Nanobody variants against an AlpA family phage regulatory protein

The target was an AlpA family phage regulatory protein from Mycobacteriaceae. The site was a largely nonpolar surface formed by the face of one helix and the end of another, with the two ends of the chain at its margins.

Target sequence: MTTDLLRTKQVTLQTGIPEGTLRWWRHCNEGPPSFKLGKKTVVYPADKLALWIASNEAVSTKGAL

Starting nanobody (VHH): EVQLVESGGGVVQPGGSLRLSCAASGFTSSIIMMYWYRQAAGIERELIASIMLSGLRVYVDSVKGRFTISRDNSENTMYLQMNSLRAEDTGLYYCAAAASLGYGGLDNYWGQGTLVTVSS

Here is the predicted structure of the unmutated complex.
């Protein structure tokens, strides 16, 4: 049941999405699902990242799933 | 224009194997993730396997250990090796790809599907 947890830079390496974009989306409560591991470390579960990418026609449009 | 063409579907007995192929063409930007959806009758499509640009693979639990996704980046071709097939794997299998629009924008493209039937 274990999924890889990716740091912001690793998401950029895997997808090409700029780190600044990922941080802005977090600020706006948008983008791939993430959570804090401990107090400071933001991580993105790889399985949720794949689902977000596959379901998110809305990166170029608003709202969608 | 962008096209995704699946092939390799067919009829197989439980415990059997199939290898699906997906040929992608017409893309002018990087394909950041390719993936397979599966749709059984009366059920919504489910994402079952994906492979990201850098090779990270993600599977749903129901196929882990049985299915293997792979990708040939030089030809934009993706494969799904399906082993130990079960009746519950019966369905229409769609190949899909997410392409970058720049600035983190994405477009998703889907093929027409290839039918897999696992008859008991």
């Amino acid at each position: 049941m274990t999924t890889d947890l990716l740091r912001t830079k690793q998401v950029t390496l895997q997808t090409g999405i700029p780190e600044g974009t990922l941080r802005w989306w977090r600020h706006c409560n948008e983008g791939p699902p993430s959570f804090k591991l401990g107090k400071k470390t933001v991580v993105y579960p790889a399985d949720k990242l794949a689902l977000w990418i596959a379901s998110n026609e809305a990166v170029s449009t608003k709202g969608a799933l | 224009e962008v096209q995704l063409v699946e092939s390799g579907g067919g009829v197989v007995q439980p415990g059997g194997s199939l290898r699906l192929s997906c040929a992608a063409s017409g893309f002018t930007s990087s394909i950041i993730m390719m993936y397979w959806y599966r749709q059984a009758a009366g059920i919504e499509r489910e994402l079952i396997a994906s492979i990201m640009l850098s090779g990270l693979r993600v599977y749903v639990d129901s196929v882990k250990g049985r299915f293997t996704i792979s990708r040939d980046n030089s030809e934009n071709t993706m494969y799904l090796q399906m082993n130990s097939l079960r009746a519950e794997d019966t369905g229409l299998y769609y190949c899909a790809a997410a392409a970058s629009l720049g600035y983190g924008g994405l477009d998703n493209y889907w093929g027409q599907g290839t039918l897999v039937t696992v008859s008991s």

All structures and effects on binding described here were inferred by computation, and none was measured. Residues are numbered sequentially along each chain, without an antibody numbering scheme.

In the starting model, the binder's I32, M33 and Y35 in CDR1 and L47 in the framework covered the target helix around A50, I53 and A54. CDR2 reached from that helix to target L13 and Q14. In CDR3, L106 lay against target W52 and I53, and N108 hydrogen-bonded to the target backbone at I53. Each design was made from the best one so far, called the parent, and compared with it.

The first design combined I32R, G55S, L56D and G104D, and was predicted to impair binding severely. In the parent, binder I32 had rested on target T15 and I53, and binder L56 on target L6 and Q14. The variant could not be placed reliably. Putting charges into two packing positions was a plausible cause, although the glycine substitutions may have contributed.

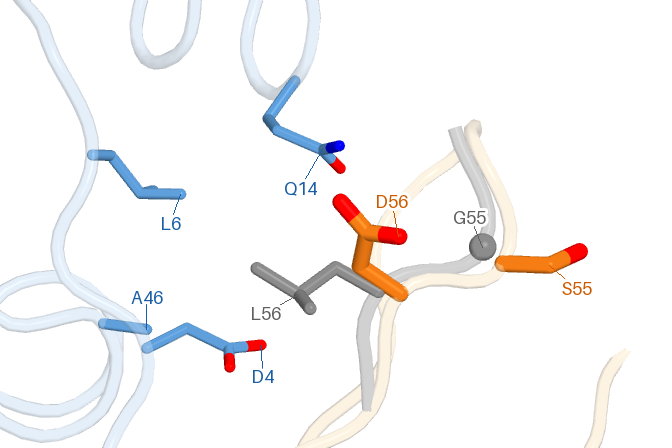
Binder L56D and G55S, overlaid on the parent's pose near target L6 and Q14, with old side chains gray, new ones orange and target residues blue. Throughout, dashed lines are the polar contacts of just the one model drawn; a bond that most other predictions lack is treated as absent in the text.

S54Y, V58W, G104T and L106T together also greatly impaired predicted binding. Binder S54 had hydrogen-bonded to the backbone of target L13, while binder V58 sat against target A46, D47 and A50. No dependable pose emerged. Large rings may not have fitted where these small residues had been, but their effect could not be separated from that of the CDR3 changes.

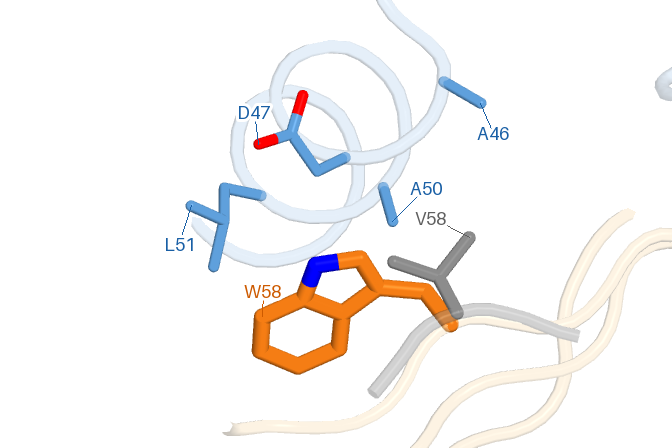
Binder V58W beside target A46, D47, A50 and L51.

L106H alone was predicted to impair binding. The leucine had lain against target W52 and I53, and the histidine variant had no trustworthy placement. A polar imidazole was probably a poorer partner for those hydrophobic side chains.

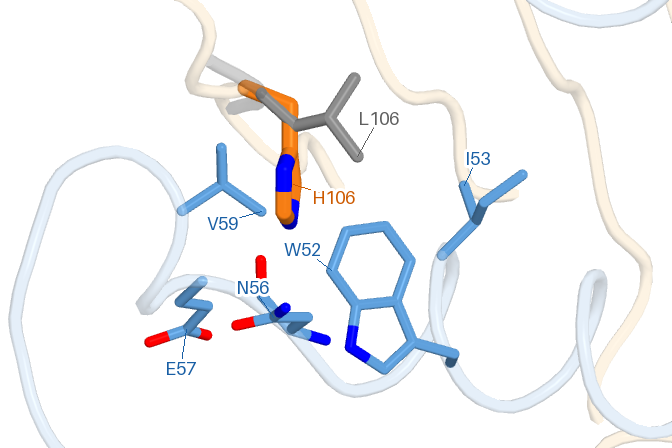
Binder L106H, overlaid on the parent's pose near target W52, I53 and N56.

With M33A, predicted binding was strongly impaired. The methionine had stretched across target A50, I53 and A54, on neighboring turns of the helix. Alanine would be too short to cover that surface, which may be why the model no longer settled on a pose.

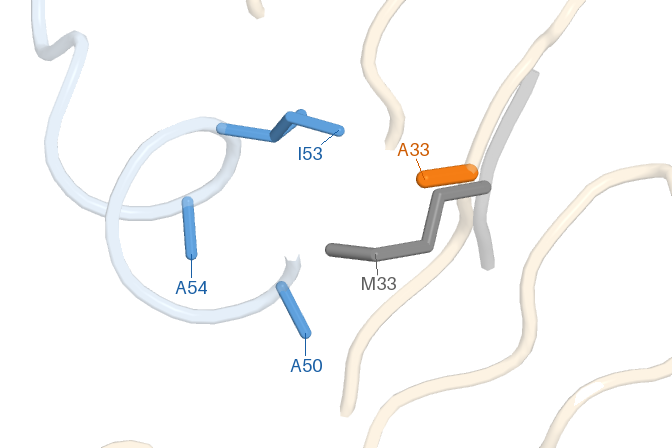
Binder M33A opposite target A50, I53 and A54.

The next design carried I32N, M52S, L106W and N108Y, and was predicted to impair binding heavily. All four positions had touched the target, with binder M52 bridging target Q14, L49 and A50. The new arrangement was uncertain. Small polar residues at binder positions 32 and 52 would give up nonpolar packing, and the larger CDR3 rings might have added crowding.

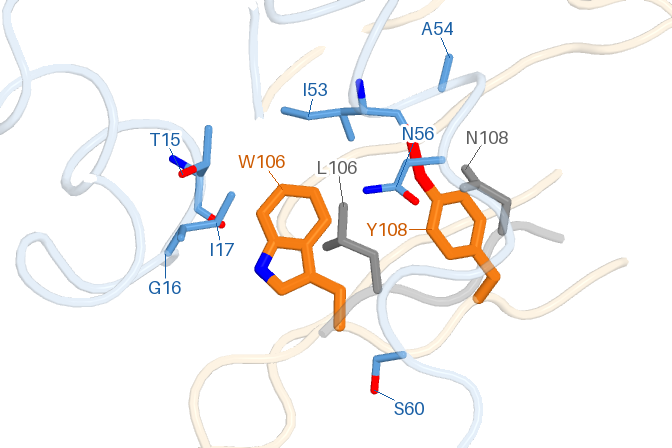
Binder L106W and N108Y near target T15, I17, I53 and A54.

Y35R brought a large predicted impairment of binding. The tyrosine had leaned on target A54, and with arginine the binder could not be positioned with confidence. An alanine methyl group can pack against a ring but offers nothing to a charge, which may explain the loss.

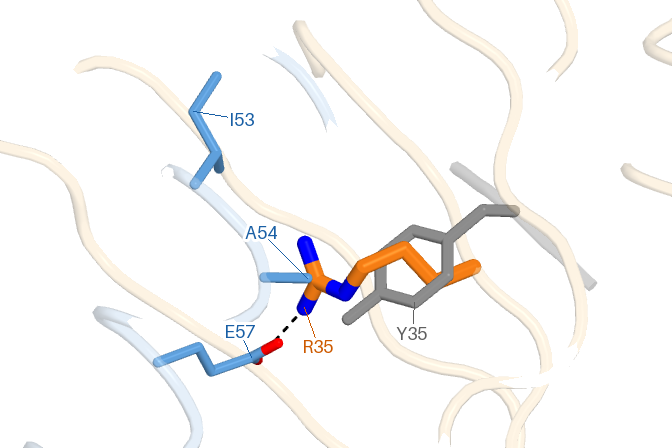
Binder Y35R beside target I53, A54 and E57.

Combining S54T, A98V, G104R and L106V left predicted binding about the same. Binder T54 hydrogen-bonded to target Q14 in place of the L13 backbone. Target I53 gained packing from binder V98 but lost it from binder positions 32 and 106. The binder's V106 only grazed target N56, and its R104 found no lasting partner. Gains and losses may have cancelled, and the starting design remained the parent.

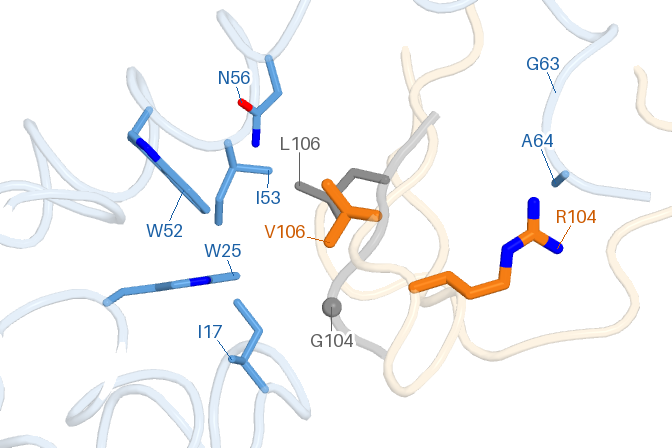
Binder L106V and G104R with target W25, W52, I53 and N56.

L53Y was predicted to impair binding. This CDR2 leucine had only brushed target Q14, and the tyrosine variant gave no reliable pose, so the contacts did not explain the result.

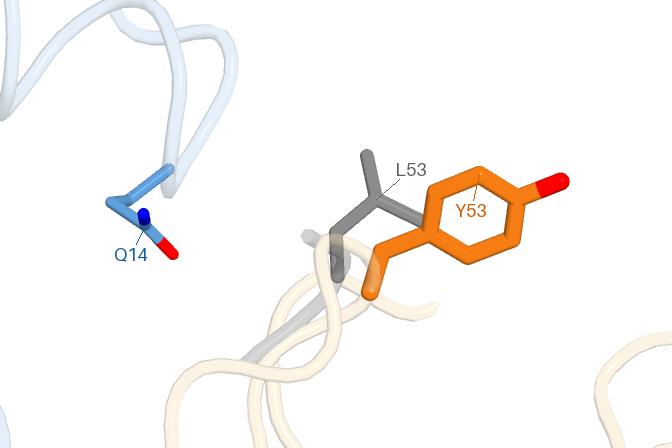
Binder L53Y, overlaid on the parent's pose beside target Q14.

M33I impaired predicted binding by a wide margin. The methionine's fit over target A50, I53 and A54 gave way to an uncertain placement. Since isoleucine is also hydrophobic, this result and the alanine one suggested that the position depended on methionine's reach and flexible, unbranched shape.

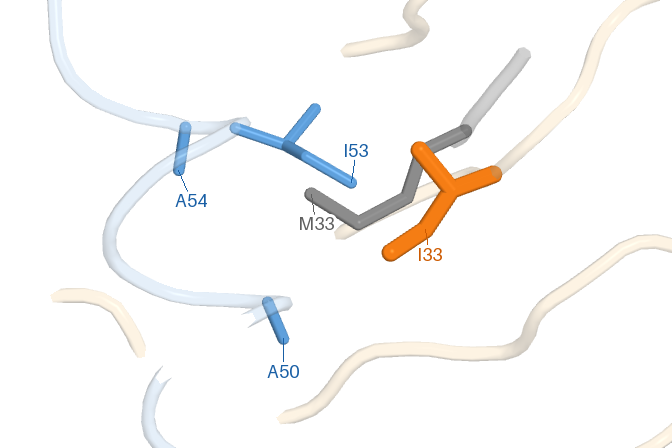
Binder M33I opposite target A50, I53 and A54.

D107G was predicted to improve binding, and this design became the parent. The aspartate had made only glancing contact with target S60, and the glycine made none that persisted. The gains appeared in CDR2, where binder L53 now met target T15 and binder S54 formed a backbone-to-backbone hydrogen bond with target Q14. Removing a charge or loosening CDR3 may have let the whole binder seat better.

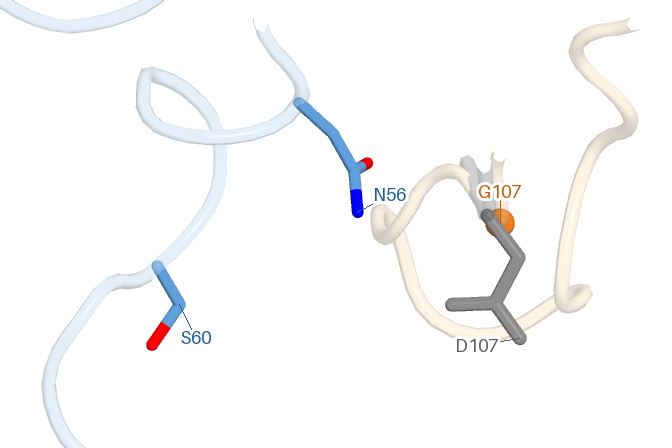
Binder D107G near target N56 and S60.

On the new parent, M52E was predicted to impair binding sharply. The methionine had lain between target Q14, L49 and A50, and the glutamate variant had no convincing pose. A carboxylate there would probably have to shed water without a positive partner to compensate.

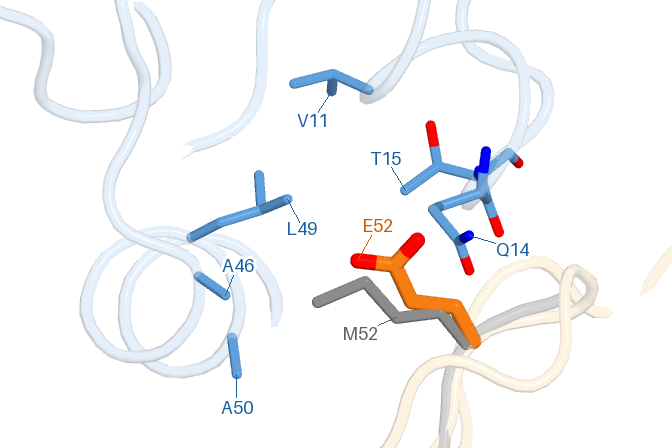
Binder M52E, overlaid on the parent's pose among target Q14, T15, L49 and A50.

G105A made no appreciable difference to predicted binding and was not kept. Neither residue held a steady contact with the target, so the extra methyl group apparently had nothing to meet or obstruct.

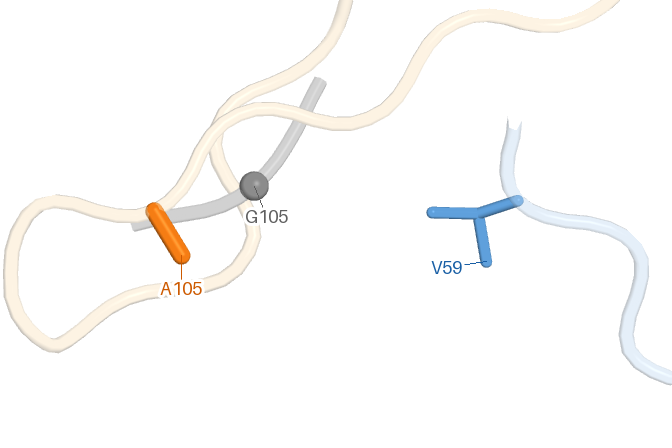
Binder G105A with target V59.

S54G improved predicted binding and was carried forward. It cost the serine's hydrogen bond to target L13 and its packing on Q14, along with the contact between binder L53 and target T15. However, the backbone bond to target Q14 survived, the backbone of binder G55 gained a hydrogen bond to the same glutamine, and binder K64 bonded to the backbone of target T2. Glycine's conformational freedom may have let the CDR2 turn close more snugly around the glutamine.

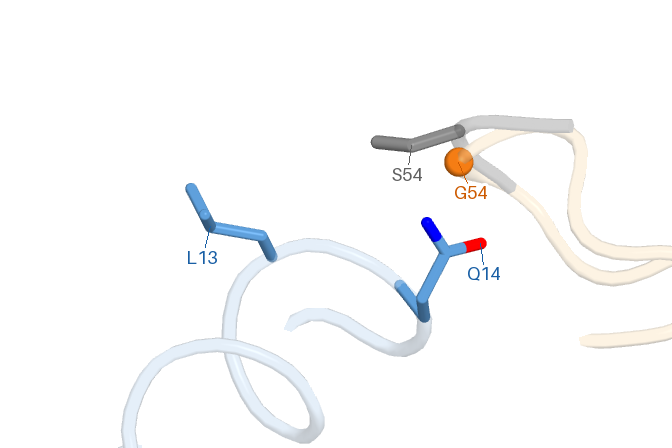
Binder S54G beside target L13 and Q14.

A design with I32Y, M33I, L106Y and N108H was predicted to impair binding greatly. The pose shifted, and both new tyrosines left target I53: binder Y32 lay on target T15 and G16, while binder Y106 bonded to the backbone of target T15 and touched I17. Binder I33 kept target I53 but lost A50 and A54, whereas binder H108 preserved the asparagine's contacts. Elsewhere, binder Y35 gained a hydrogen bond to the backbone of target A54, binder G54 switched from the backbone of target Q14 to its side chain, and the bond to target T2 disappeared. Poorer coverage of the helix was a likely cause, consistent with M33I alone.

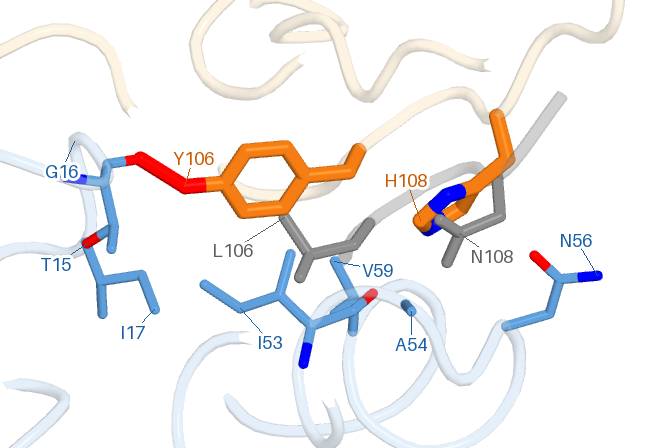
Binder L106Y and N108H near target T15, I17, I53 and A54.

Y35R, this time on the parent carrying D107G and S54G, was predicted to impair binding. The arginine still rested on target A54, but binder N108 lost its packing on that alanine. Both arginine designs suggested that an uncharged ring suited this spot better.

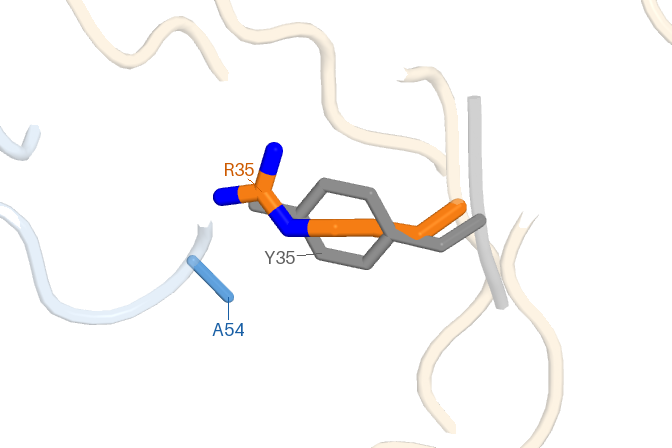
Binder Y35R beside target A54.

Predicted binding was essentially unchanged by Y109S, and the parent was retained. Neither side chain engaged the target consistently. The hydrogen bond from binder K64 to target T2 was lost, which suggested that this peripheral bond was worth little.

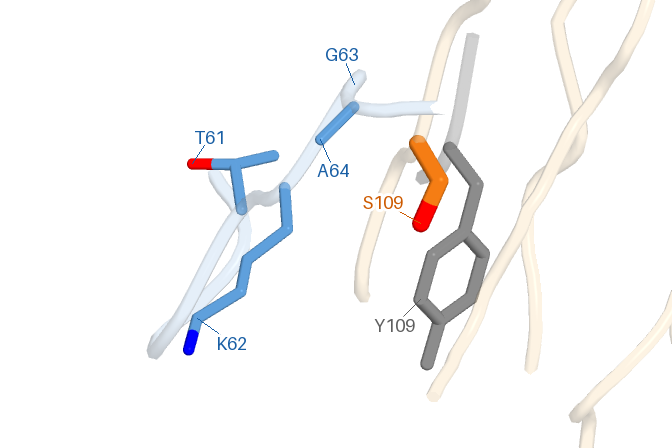
Binder Y109S with target T61, K62, G63 and A64.

M52F, L53R, Y103F and N108H together were predicted to improve binding, and all four passed into the new parent. Binder F52 kept the methionine's contacts with target Q14, L49 and A50 and added T15 and I53. Binder H108 retained the hydrogen bond to the backbone of target I53 and the packing on A54, and also reached V59. Binder R53 made the same backbone bond to target Q14 that the leucine had made, and binder F103 merely skimmed the target's tail. Binder V58 lost target A50, and binder L106 lost target W52. Fuller packing between the helices by the phenyl ring was an attractive explanation, but no substitution in this set was tested alone.

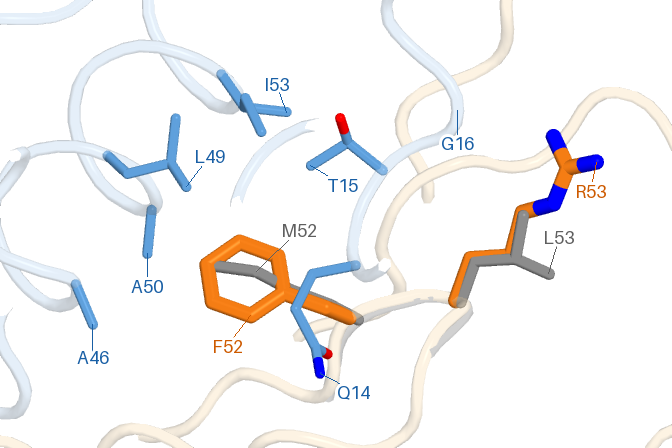
Binder M52F and L53R among target Q14, T15, L49, A50 and I53.

G104M impaired predicted binding. The glycine had lightly touched target T61, K62, G63 and L65, whereas the methionine only grazed V59. The pose moved, restoring contacts from binder L47, V58 and L106 to target A54, A50 and W52, respectively, but separating binder H108 from target V59. The side chain may have disturbed the fit of the target's tail in this parent, although arginine here had been tolerated in an earlier combination.

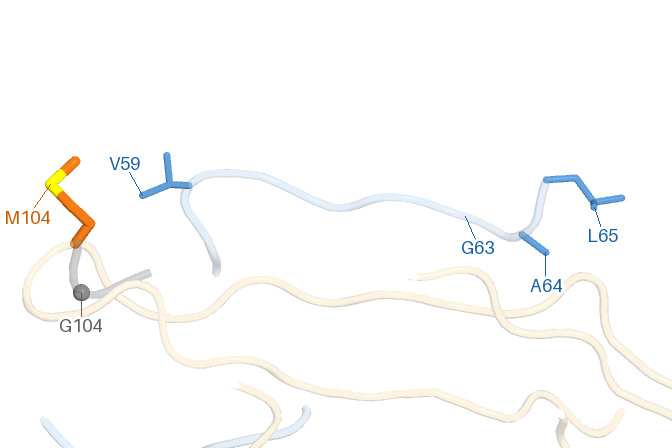
Binder G104M near target V59, G63, A64 and L65.

F52N was predicted to impair binding severely. The ring had spanned target Q14, T15, L49, A50 and I53, and without it no reliable pose was found. Asparagine was probably too small and polar for this space, in keeping with the glutamate and serine designs.

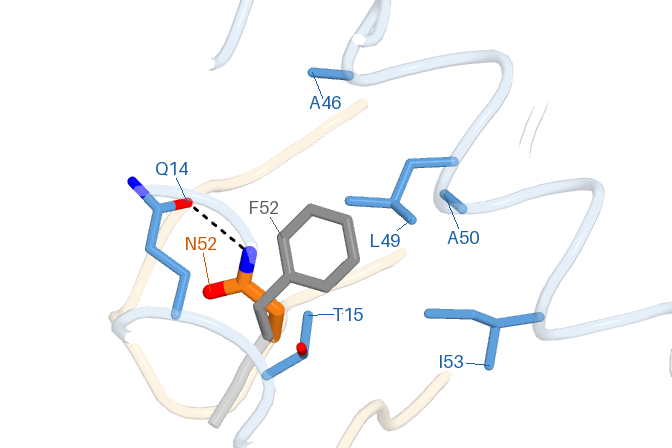
Binder F52N among target Q14, T15, L49, A50 and I53.

The best design overall carried M52F, L53R, S54G, Y103F, D107G and N108H. It had a confidently modelled interface and was predicted to bind far better than the starting nanobody.

Final sequence: EVQLVESGGGVVQPGGSLRLSCAASGFTSSIIMMYWYRQAAGIERELIASIFRGGLRVYVDSVKGRFTISRDNSENTMYLQMNSLRAEDTGLYYCAAAASLGFGGLGHYWGQGTLVTVSS

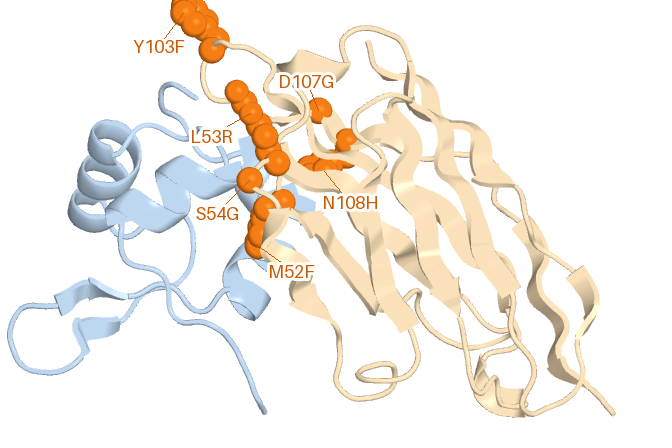
The whole final complex, with the target pale blue, the binder pale orange and side chains that differ from the start shown as orange spheres.

Taken together, the predictions favored a binder that covered target A50, I53 and A54 with well-fitted nonpolar side chains. On the binder, that meant methionine at 33, tyrosine over arginine at 35, and a large hydrophobic residue at 52, where phenylalanine belonged to the best combination. Binder position 106 suited an aliphatic residue, and either asparagine or histidine at 108 could bond to the target backbone. Binder I32, L47, L56 and V58 completed the packing, though none was varied alone. Around target Q14, the predictions favored backbone hydrogen bonds from a CDR2 turn with glycine at 54, and in CDR3 they preferred glycine to aspartate at 107.

The changes to avoid, by the same predictions, were polar or charged residues in the binder's hydrophobic patch, above all at 52, shorter or branched ones at 33, tyrosine at 53 and methionine at 104. Binder positions 105 and 109, which had no steady contact with the target, tolerated the substitutions tried without any predicted gain.